Target, the protein with UniProt accession Q0ATU2: MLDKKARIRTSREYRNVFEKGKRLSGRFLIIYYVENALDNNRFGFITNKKIGMAVIRNRIKRQLRAIVREYQGQVKNKHDIVLVARAGIGKSSFEGMEKDYIAIMKKAGLFARNANKID

Starting antibody Fv, heavy and light variable domains: VH: EVQLVESGGGLVQPGGSLRLSCAASGFTVSSNEMNWVRQAPGKGLEWVSIIYRRGSTQYADWAKGRFTISRDNSKNTLYLQMNSLRAEDTAVYYCAREGSPTWYYFDYWGQGTLVTVSS VL: AYDMTQSPSTLSASVGDRVTITCQASQSIDSWLAWYQQKPGKAPKLLIHDASSLESGVPSRFKGSGSGTEFTLTISSLQPDDFATYYCQQMDMYSGTAWTFGGGTKVEIK

Co-folded model of the target and the binder:
């Protein structure tokens, strides 16, 4: 569902975000984010084997992509953003993940019209 | 003005059941995460359960299987059905709301309703 | 087992005193911490969210600080209305199943 140009695709692109980006932890997610030189945002998704079996990791990845797609119009442009699923995410619901994404993106100041940006 | 008013507490024998109600005014229950939090006499606060805006639920491990959170949107009312009650469930039960800038925190609480589980 | 250690459990103070209450998390919670005030027979009242953000209508003598694992609530000049029990609260970032409160600090008149 995310456009191919809105995806972080290469190991180099991921490494750049991890090495140069800022990090913020939420309840179920960690985000790493850095400004890019593009017109648009790019998103990456990481689920590791500690989360569970491949079926569970693929479900979580699909759910996170759906959440990002729903709110992508509110995200400030020109950012590379990597979402890393925390080990406890398997006990969450879709709504729990969605709430966590909103909360951490607001706290990071990555939504347009965030209170920090207005003042 | 936001208000939350709990009712339905009382004395019940071990193994019994009670249904608590929380009537909300000044906001729409289905537009907020709603929670139950309890406090045993002379003790601290303990989270019980959450219902998310779209109806997903989560419970403290000790409450799972015995307690059920629900709501009636037409009555703007939150419920807690408590079954198989035990002496250690004796507490004041509060309903609590999460607000937008106070993600994961409880910005409004009811006055509480006392549940006493005793022979 | 608590993830939060709140201290002291009881504190005696006089009006005008500077009061400091601490909470320590067993692991980093960044700044995901709240402080509540509770008076006898009343519900808790949210004072501070996100470690240091003061709720609307809360007097400016209340100040929250800290991040990571160590957090403080300071009352710069204690007033008669401030004698109460205070609780810190985190979200559980590891089990994903519970919100955790500190054990509470009762602030009593000396």
């Amino acid at each position: 569902m995310l456009d191919k140009k809105a995806r972080i695709r290469t190991s180099r692109e991921y490494r750049n975000v991890f090495e140069k980006g800022k990090r913020l932890s939420g309840r179920f997610l960690i985000i790493y984010y850095v400004e890019n030189a593009l017109d648009n945002n790019r998103f990456g998704f990481i689920t590791n084997k500690k989360i569970g079996m491949a079926v569970i990791r693929n479900r979580i990845k699909r759910q996170l992509r759906a959440i990002v797609r729903e709110y992508q119009g509110q995200v400030k442009n020109k950012h590379d953003i990597v979402l890393v699923a925390r080990a406890g995410i398997g006990k969450s619901s879709f709504e729990g993940m969605e709430k966590d994404y909103i909360a951490i993106m607001k706290k990071a100041g990555l939504f347009a019209r965030n209170a920090n940006k207005i003042d | 003005e936001v208000q939350l008013v709990e009712s339905g507490g009382g004395l019940v024998q071990p193994g019994g059941s009670l249904r608590l109600s929380c009537a909300a005014s000044g906001f729409t229950v289905s537009s907020n995460e709603m929670n139950w939090v309890r406090q045993a006499p002379g003790k601290g606060l303990e989270w019980v359960s959450i219902i998310y805006r779209r109806g997903s639920t989560q419970y403290a491990d000790w409450a799972k299987g015995r307690f059920t959170i629900s709501r009636d949107n037409s009555k703007n009312t939150l419920y807690l059905q408590m079954n198989s009650l035990r002496a250690e469930d004796t507490a004041v039960y509060y309903c609590a709301r999460e607000g937008s800038p106070t993600w994961y925190y409880f910005d409004y609480w009811g006055q509480g309703t006392l549940v006493t589980v005793s022979s | 087992a608590y993830d939060m250690t709140q201290s002291p459990s009881t504190l005696s103070a006089s009006v005008g005193d500077r009061v400091t209450i601490t909470c320590q998390a067993s692991q980093s919670i960044d700044s995901w911490l709240a402080w509540y005030q509770q008076k006898p027979g009343k519900a808790p009242k949210l004072l501070i969210h996100d470690a240091s953000s003061l709720e609307s209508g809360v007097p400016s003598r209340f100040k929250g600080s800290g991040s990571g694992t160590e957090f403080t609530l300071t009352i710069s000049s204690l007033q008669p209305d401030d004698f109460a029990t205070y609780y810190c609260q985190q979200m559980d970032m590891y089990s994903g199943t519970a919100w955790t409160f500190g054990g509470g600090t009762k602030v009593e008149i000396k």

Binder residues are labelled heavy or light, and all other residues belong to the target. Numbering is sequential along each chain, not by an antibody scheme. Every structure and outcome here was computed with a structural model, so each is a plausible prediction that no experiment has checked.

The site combined a helical face, from E95 to K107, with the S25–R27 segment and nearby R86 and K91. It was rich in basic side chains, with an acidic patch at E95 and E98. In the starting design, CDR-H2 covered that patch, heavy W103 and heavy Y104 of CDR-H3 lay along the helix, and the light chain reached S25–R27, R86, K91 and K107. Each design below was made from the best one so far, called the parent, and compared with it.

## Design 1: heavy Y104D and light M91E

Heavy Y104D in CDR-H3, together with light M91E in CDR-L3, was strongly disfavored by the calculation. In the parent, heavy Y104 rested against R27, K99, D100 and A103 and hydrogen-bonded to D100, while light M91 lay against G26 and R27. The variant could not be placed reliably on the target.

Acids might seem suited to a basic site, but these replaced packing surface with charges that are costly to bury, one probably beside the acidic D100. Either edit, or both, could have been responsible, and neither was kept.

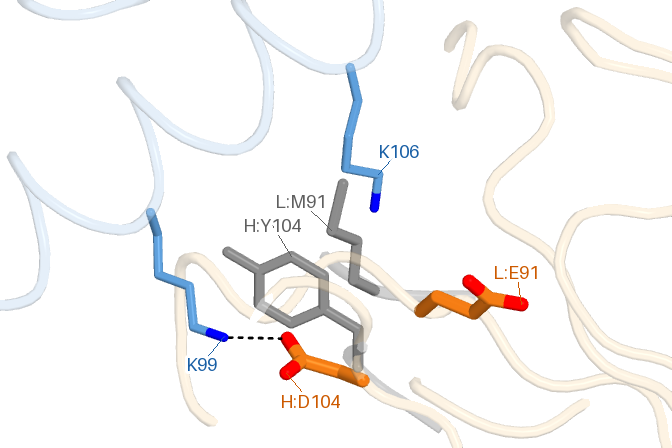
Heavy Y104D and light M91E with target K99 and K106, the parent overlaid on the new pose; old side chains are gray, new ones orange and target residues blue. Here and below, any dashes link polar atoms that lie close in one sampled model; some don't hold up in repeat predictions, and the text doesn't count them.

## Design 2: light M91F and light W99Y

With light M91F and light W99Y, both in CDR-L3, predicted affinity rose slightly. Light F91 covered G26 and R27 as the methionine had. Light W99 had leaned on R27, whereas the tyrosine hydrogen-bonded to K99. Elsewhere, heavy Y104 lost its bond to the D100 backbone, and light M93 lost its packing against S25.

A flat ring over a glycine and a hydroxyl near a lysine are both reasonable pairings, but the small gain could not be assigned to either edit alone. Both were carried forward in the new parent.

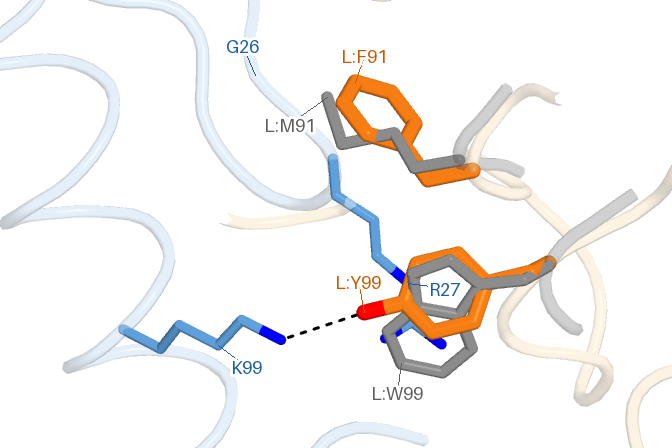
Light M91F and light W99Y with target G26, R27 and K99.

## Design 3: light W32R

Light W32R, in CDR-L1, left predicted affinity about the same. The arginine preserved the tryptophan's hydrogen bond to the S25 backbone, but gave up packing against A103 and K107 and brought a positive charge near R86. Light D30 and light S31 also lost hydrogen bonds.

New contacts elsewhere may have compensated: light M93 settled against F28 and G88, and heavy R54 bonded to Y71. The local losses alone would have suggested a poorer result. The parent was retained.

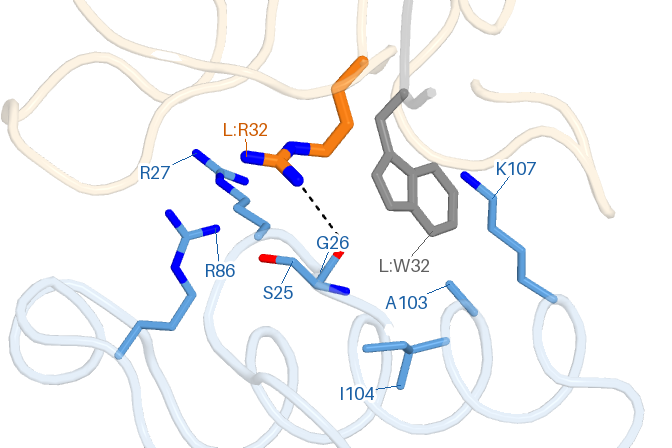
Light W32R with target S25, R86, A103, I104 and K107.

## Design 4: heavy E98G and light Y99W

Predicted affinity fell sharply when heavy E98G in CDR-H3 was combined with light Y99W. Both parent residues had held target K99, heavy E98 through a salt bridge and light Y99 through a hydrogen bond. The model found no convincing arrangement for the variant.

Glycine removes the countercharge and can loosen a loop, while tryptophan had been tolerated at light 99 in the starting design. That made the heavy edit the likelier cause, though it was not isolated. Both edits were dropped.

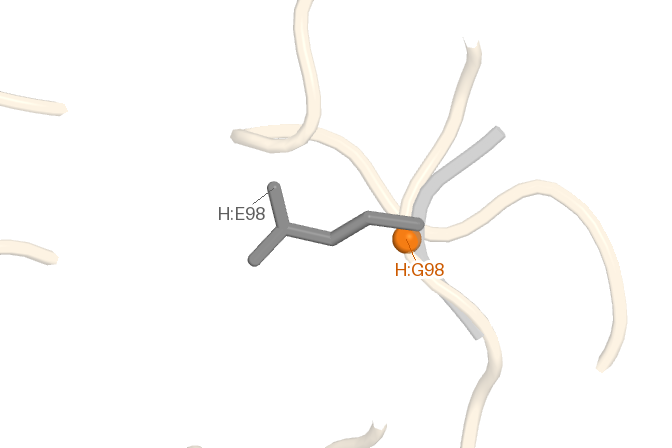
Heavy E98G, with the parent overlaid on the new pose.

## Design 5: light D30Y and light Y99W

The calculation strongly disfavored light D30Y in CDR-L1 paired with light Y99W. Light D30 had hydrogen-bonded to the S25 backbone and light Y99 to K99, and the new complex was too uncertain to interpret.

A bulky neutral ring may have suited this basic neighborhood less than a small acid did. However, designs 4 and 5 both combined light W99 with light F91, a pairing never examined alone, so a shared cause remained possible. The parent stayed unchanged.

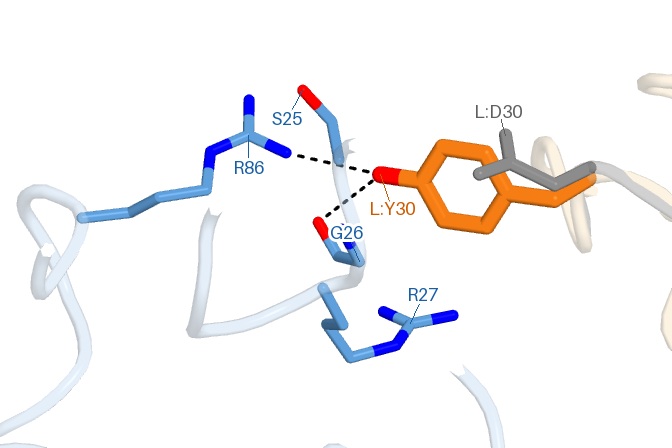
Light D30Y with target S25, G26, R27 and R86, the parent overlaid on the new pose.

## Design 6: light M93H

Light M93H, in CDR-L3, made no appreciable difference to predicted affinity. The methionine had packed against R86. Histidine did too, and it also touched R27, hydrogen-bonded to R86 and made a backbone-to-backbone bond with G88. Among the shifts elsewhere, heavy W103 lost its packing against K99. Extra local contacts did not add up to a predicted benefit, and the edit was not kept.

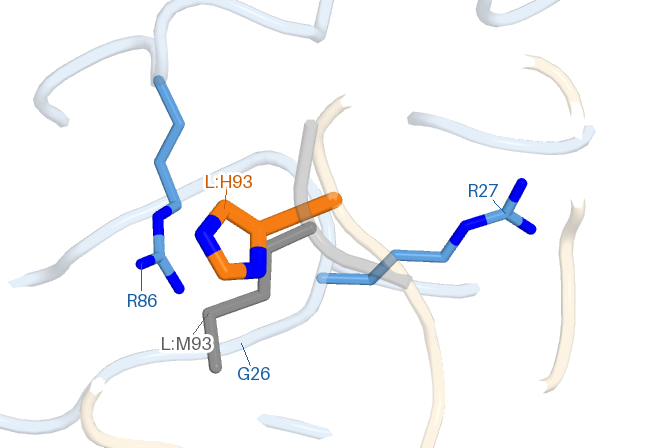
Light M93H with target G26, R27 and R86.

## Design 7: light M93I

The calculation was indifferent to light M93I. Isoleucine lay against both R27 and R86, where methionine had met only R86. Farther away, heavy R53 and heavy P101 gained contacts, while heavy G55 lost its backbone bond to E95. One nonpolar side chain apparently served as well as another against the arginine, and neither offered a partner for its charge. Methionine stayed in the parent.

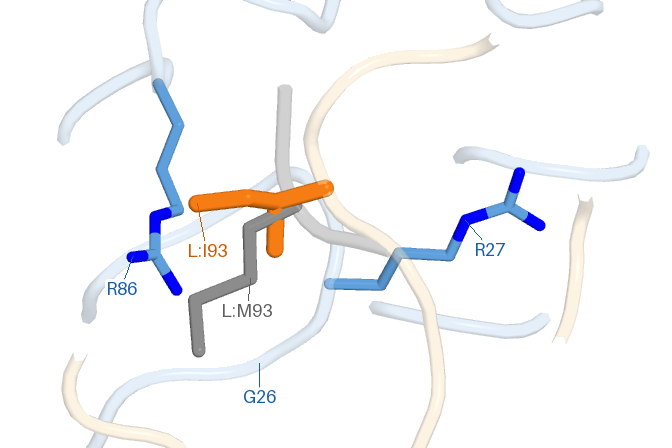
Light M93I with target G26, R27 and R86.

## Design 8: light M93E

Light M93E raised predicted affinity. Glutamate preserved the packing against R86 and added a salt bridge to it. It also lay against G88 and hydrogen-bonded to the backbone of A87 and G88, while the framework residue light Y2 gained a bond to R86.

Since histidine and isoleucine had brought no gain, charge pairing was the likeliest explanation. Glutamate's methylene groups can still pack while its carboxylate meets the arginine. This design became the parent.

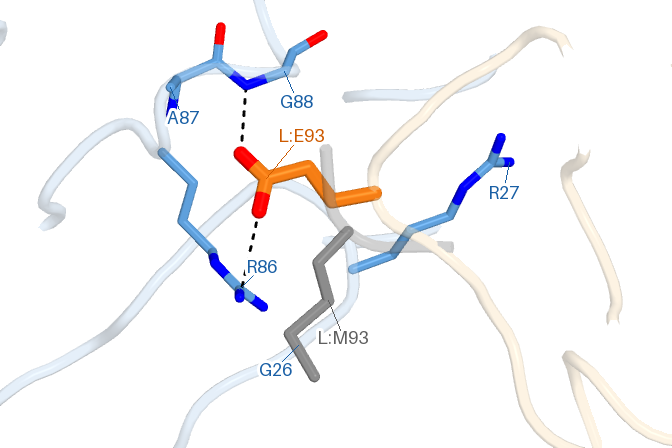
Light M93E with target G26, R27, R86, A87 and G88.

## Design 9: heavy Q58M

Predicted affinity held roughly steady with heavy Q58M in CDR-H2. In the parent, the glutamine only grazed R27, K91, S92 and S93, and methionine merely brushed K91. Heavy R54 gained a salt bridge to E95, while light D30 and light E93 each lost some contact. Swapping one loosely engaged neutral side chain for another seemed to matter little, and the edit was set aside.

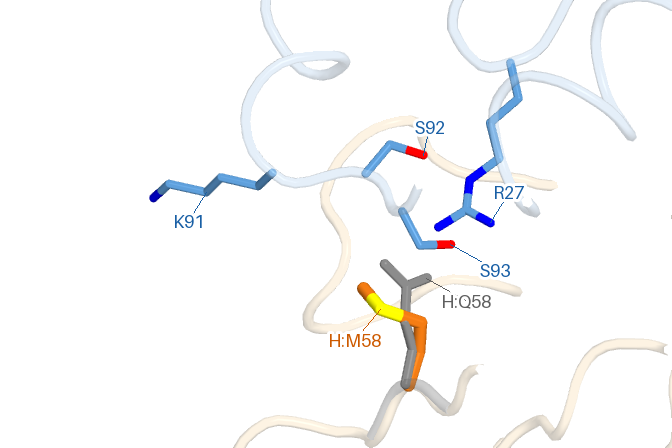
Heavy Q58M with target R27, K91, S92 and S93.

## Design 10: light D92Q

Light D92Q, in CDR-L3, was neither favored nor disfavored by the calculation. Both residues hydrogen-bonded to R27 through their own backbone, which probably explains why the side chain could lose its charge without penalty. Elsewhere, gains on the heavy chain accompanied losses on the light chain. The parent kept its aspartate.

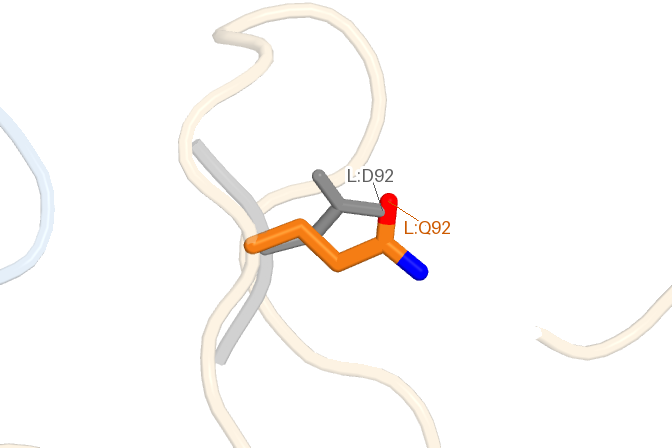
The old and new side chains of light D92Q.

## Design 11: light S31A

Light S31A, in CDR-L1, caused a steep fall in predicted affinity. The serine had hydrogen-bonded to K107, which also paired with light D50 and lay against light W32. With alanine, no dependable binding geometry emerged.

The edit removed only a hydroxyl, suggesting that this group helped organize the contacts around K107. Yet design 3 had lost the same bond without penalty, so the bond alone did not explain the size of the fall. Serine was retained.

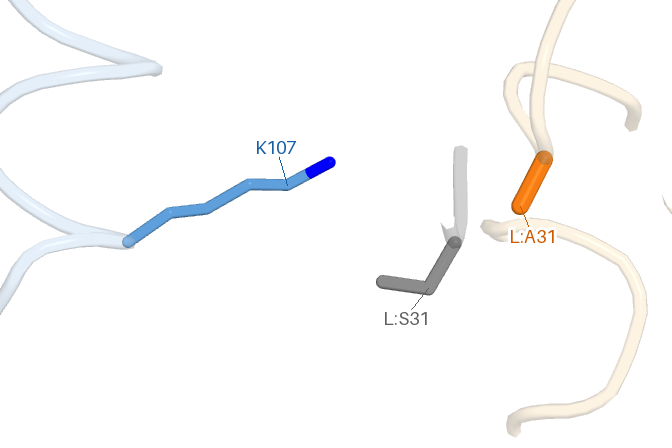
Light S31A with target K107.

## Design 12: heavy Q58E

The calculation favored heavy Q58E. Where glutamine had only skimmed the target, glutamate formed a salt bridge with R27. Heavy R54 also gained a salt bridge to E95, but that had appeared with heavy Q58M too, without benefit.

Glutamine and glutamate are nearly the same shape, so the comparison pointed to the negative charge beside R27. The edit was carried forward into the parent.

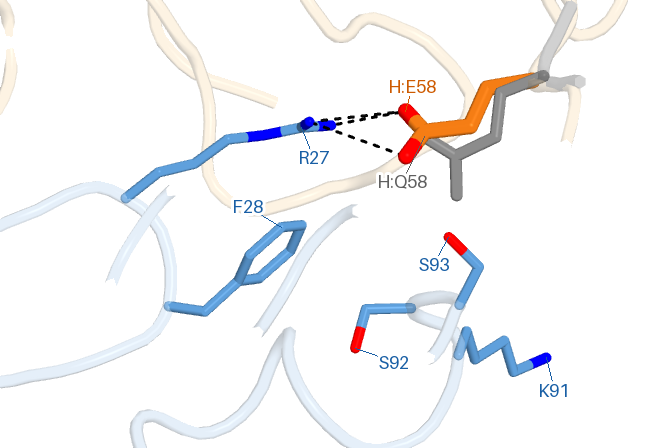
Heavy Q58E with target R27, F28, K91, S92 and S93.

## Design 13: heavy R54Y

With heavy R54Y in CDR-H2, predicted affinity fell far below the parent's. The arginine had formed salt bridges with target E95 and E98, besides packing against E95 and bonding to it through its backbone. The variant had no trustworthy placement.

Tyrosine offers bulk but no positive charge, so it presumably left this acidic patch without a countercharge. The edit was discarded.

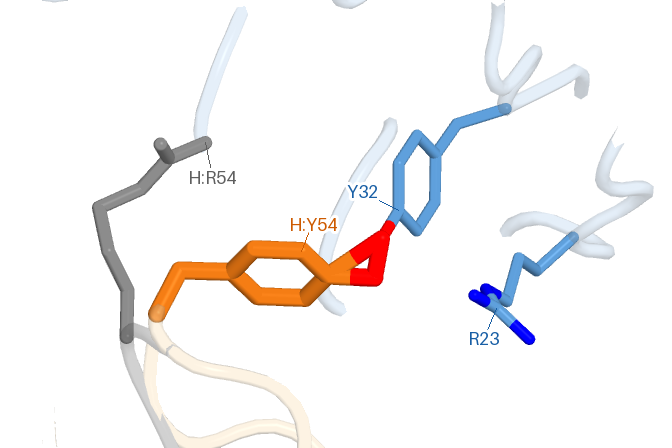
Heavy R54Y with target R23 and Y32, the parent overlaid on the new pose.

## Design 14: light E93F

Light E93F lowered predicted affinity. Phenylalanine packed against R27 and R86, much as isoleucine had, but lacked glutamate's salt bridge to R86 and its contact with G88. New CDR-H3 contacts with A103 and N116 evidently did not compensate. As with the other variants at light 93, packing appeared to be no substitute for charge pairing, and glutamate stayed.

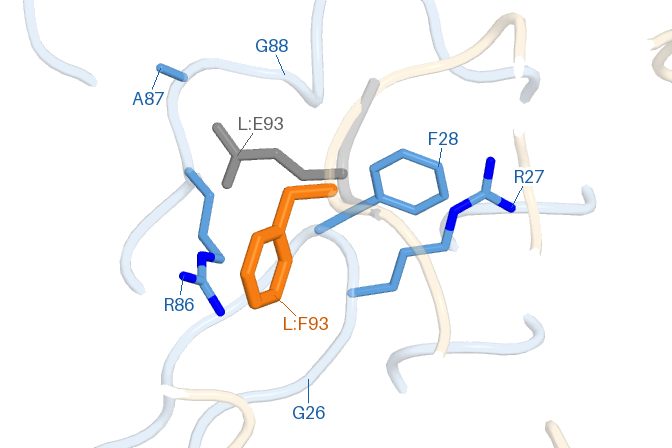
Light E93F with target R27, F28, R86, A87 and G88.

## What the predictions favor

Design 12 was the best overall, with predicted affinity far above that of the start. It carried heavy Q58E, light M91F, light M93E and light W99Y.

Its sequence: VH: EVQLVESGGGLVQPGGSLRLSCAASGFTVSSNEMNWVRQAPGKGLEWVSIIYRRGSTEYADWAKGRFTISRDNSKNTLYLQMNSLRAEDTAVYYCAREGSPTWYYFDYWGQGTLVTVSS VL: AYDMTQSPSTLSASVGDRVTITCQASQSIDSWLAWYQQKPGKAPKLLIHDASSLESGVPSRFKGSGSGTEFTLTISSLQPDDFATYYCQQFDEYSGTAYTFGGGTKVEIK

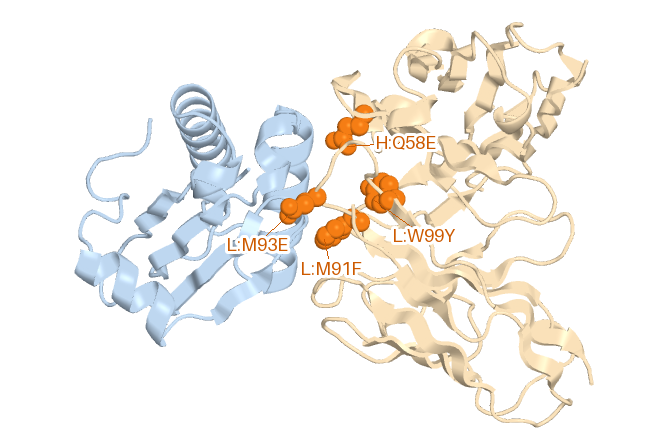
The whole final complex, with the target pale blue, the binder pale orange and the side chains that differ from the start as orange spheres.

The predictions favor charges matched to individual target residues: glutamate at heavy 58 for R27, glutamate at light 93 for R86, and arginine at heavy 54 for E95 and E98. They also favor serine at light 31, facing K107. Paired edits give more tentative support to heavy E98 and light Y99 around K99, and to light D30 beside S25.

Aromatic side chains supply much of the modelled packing, with heavy Y52, heavy W103 and heavy Y104 along the helix and light F91 over G26 and R27, although none was tested alone. Light 32 and light 92 each tolerated the one replacement tried.

The calculations argue against removing the partners of the target's charged residues, or exchanging them for neutral rings. They also argue against replacing the packing residues at heavy 104 and light 91 together with acids. On this largely basic site, an added acid was favored where it reached an arginine without sacrificing packing.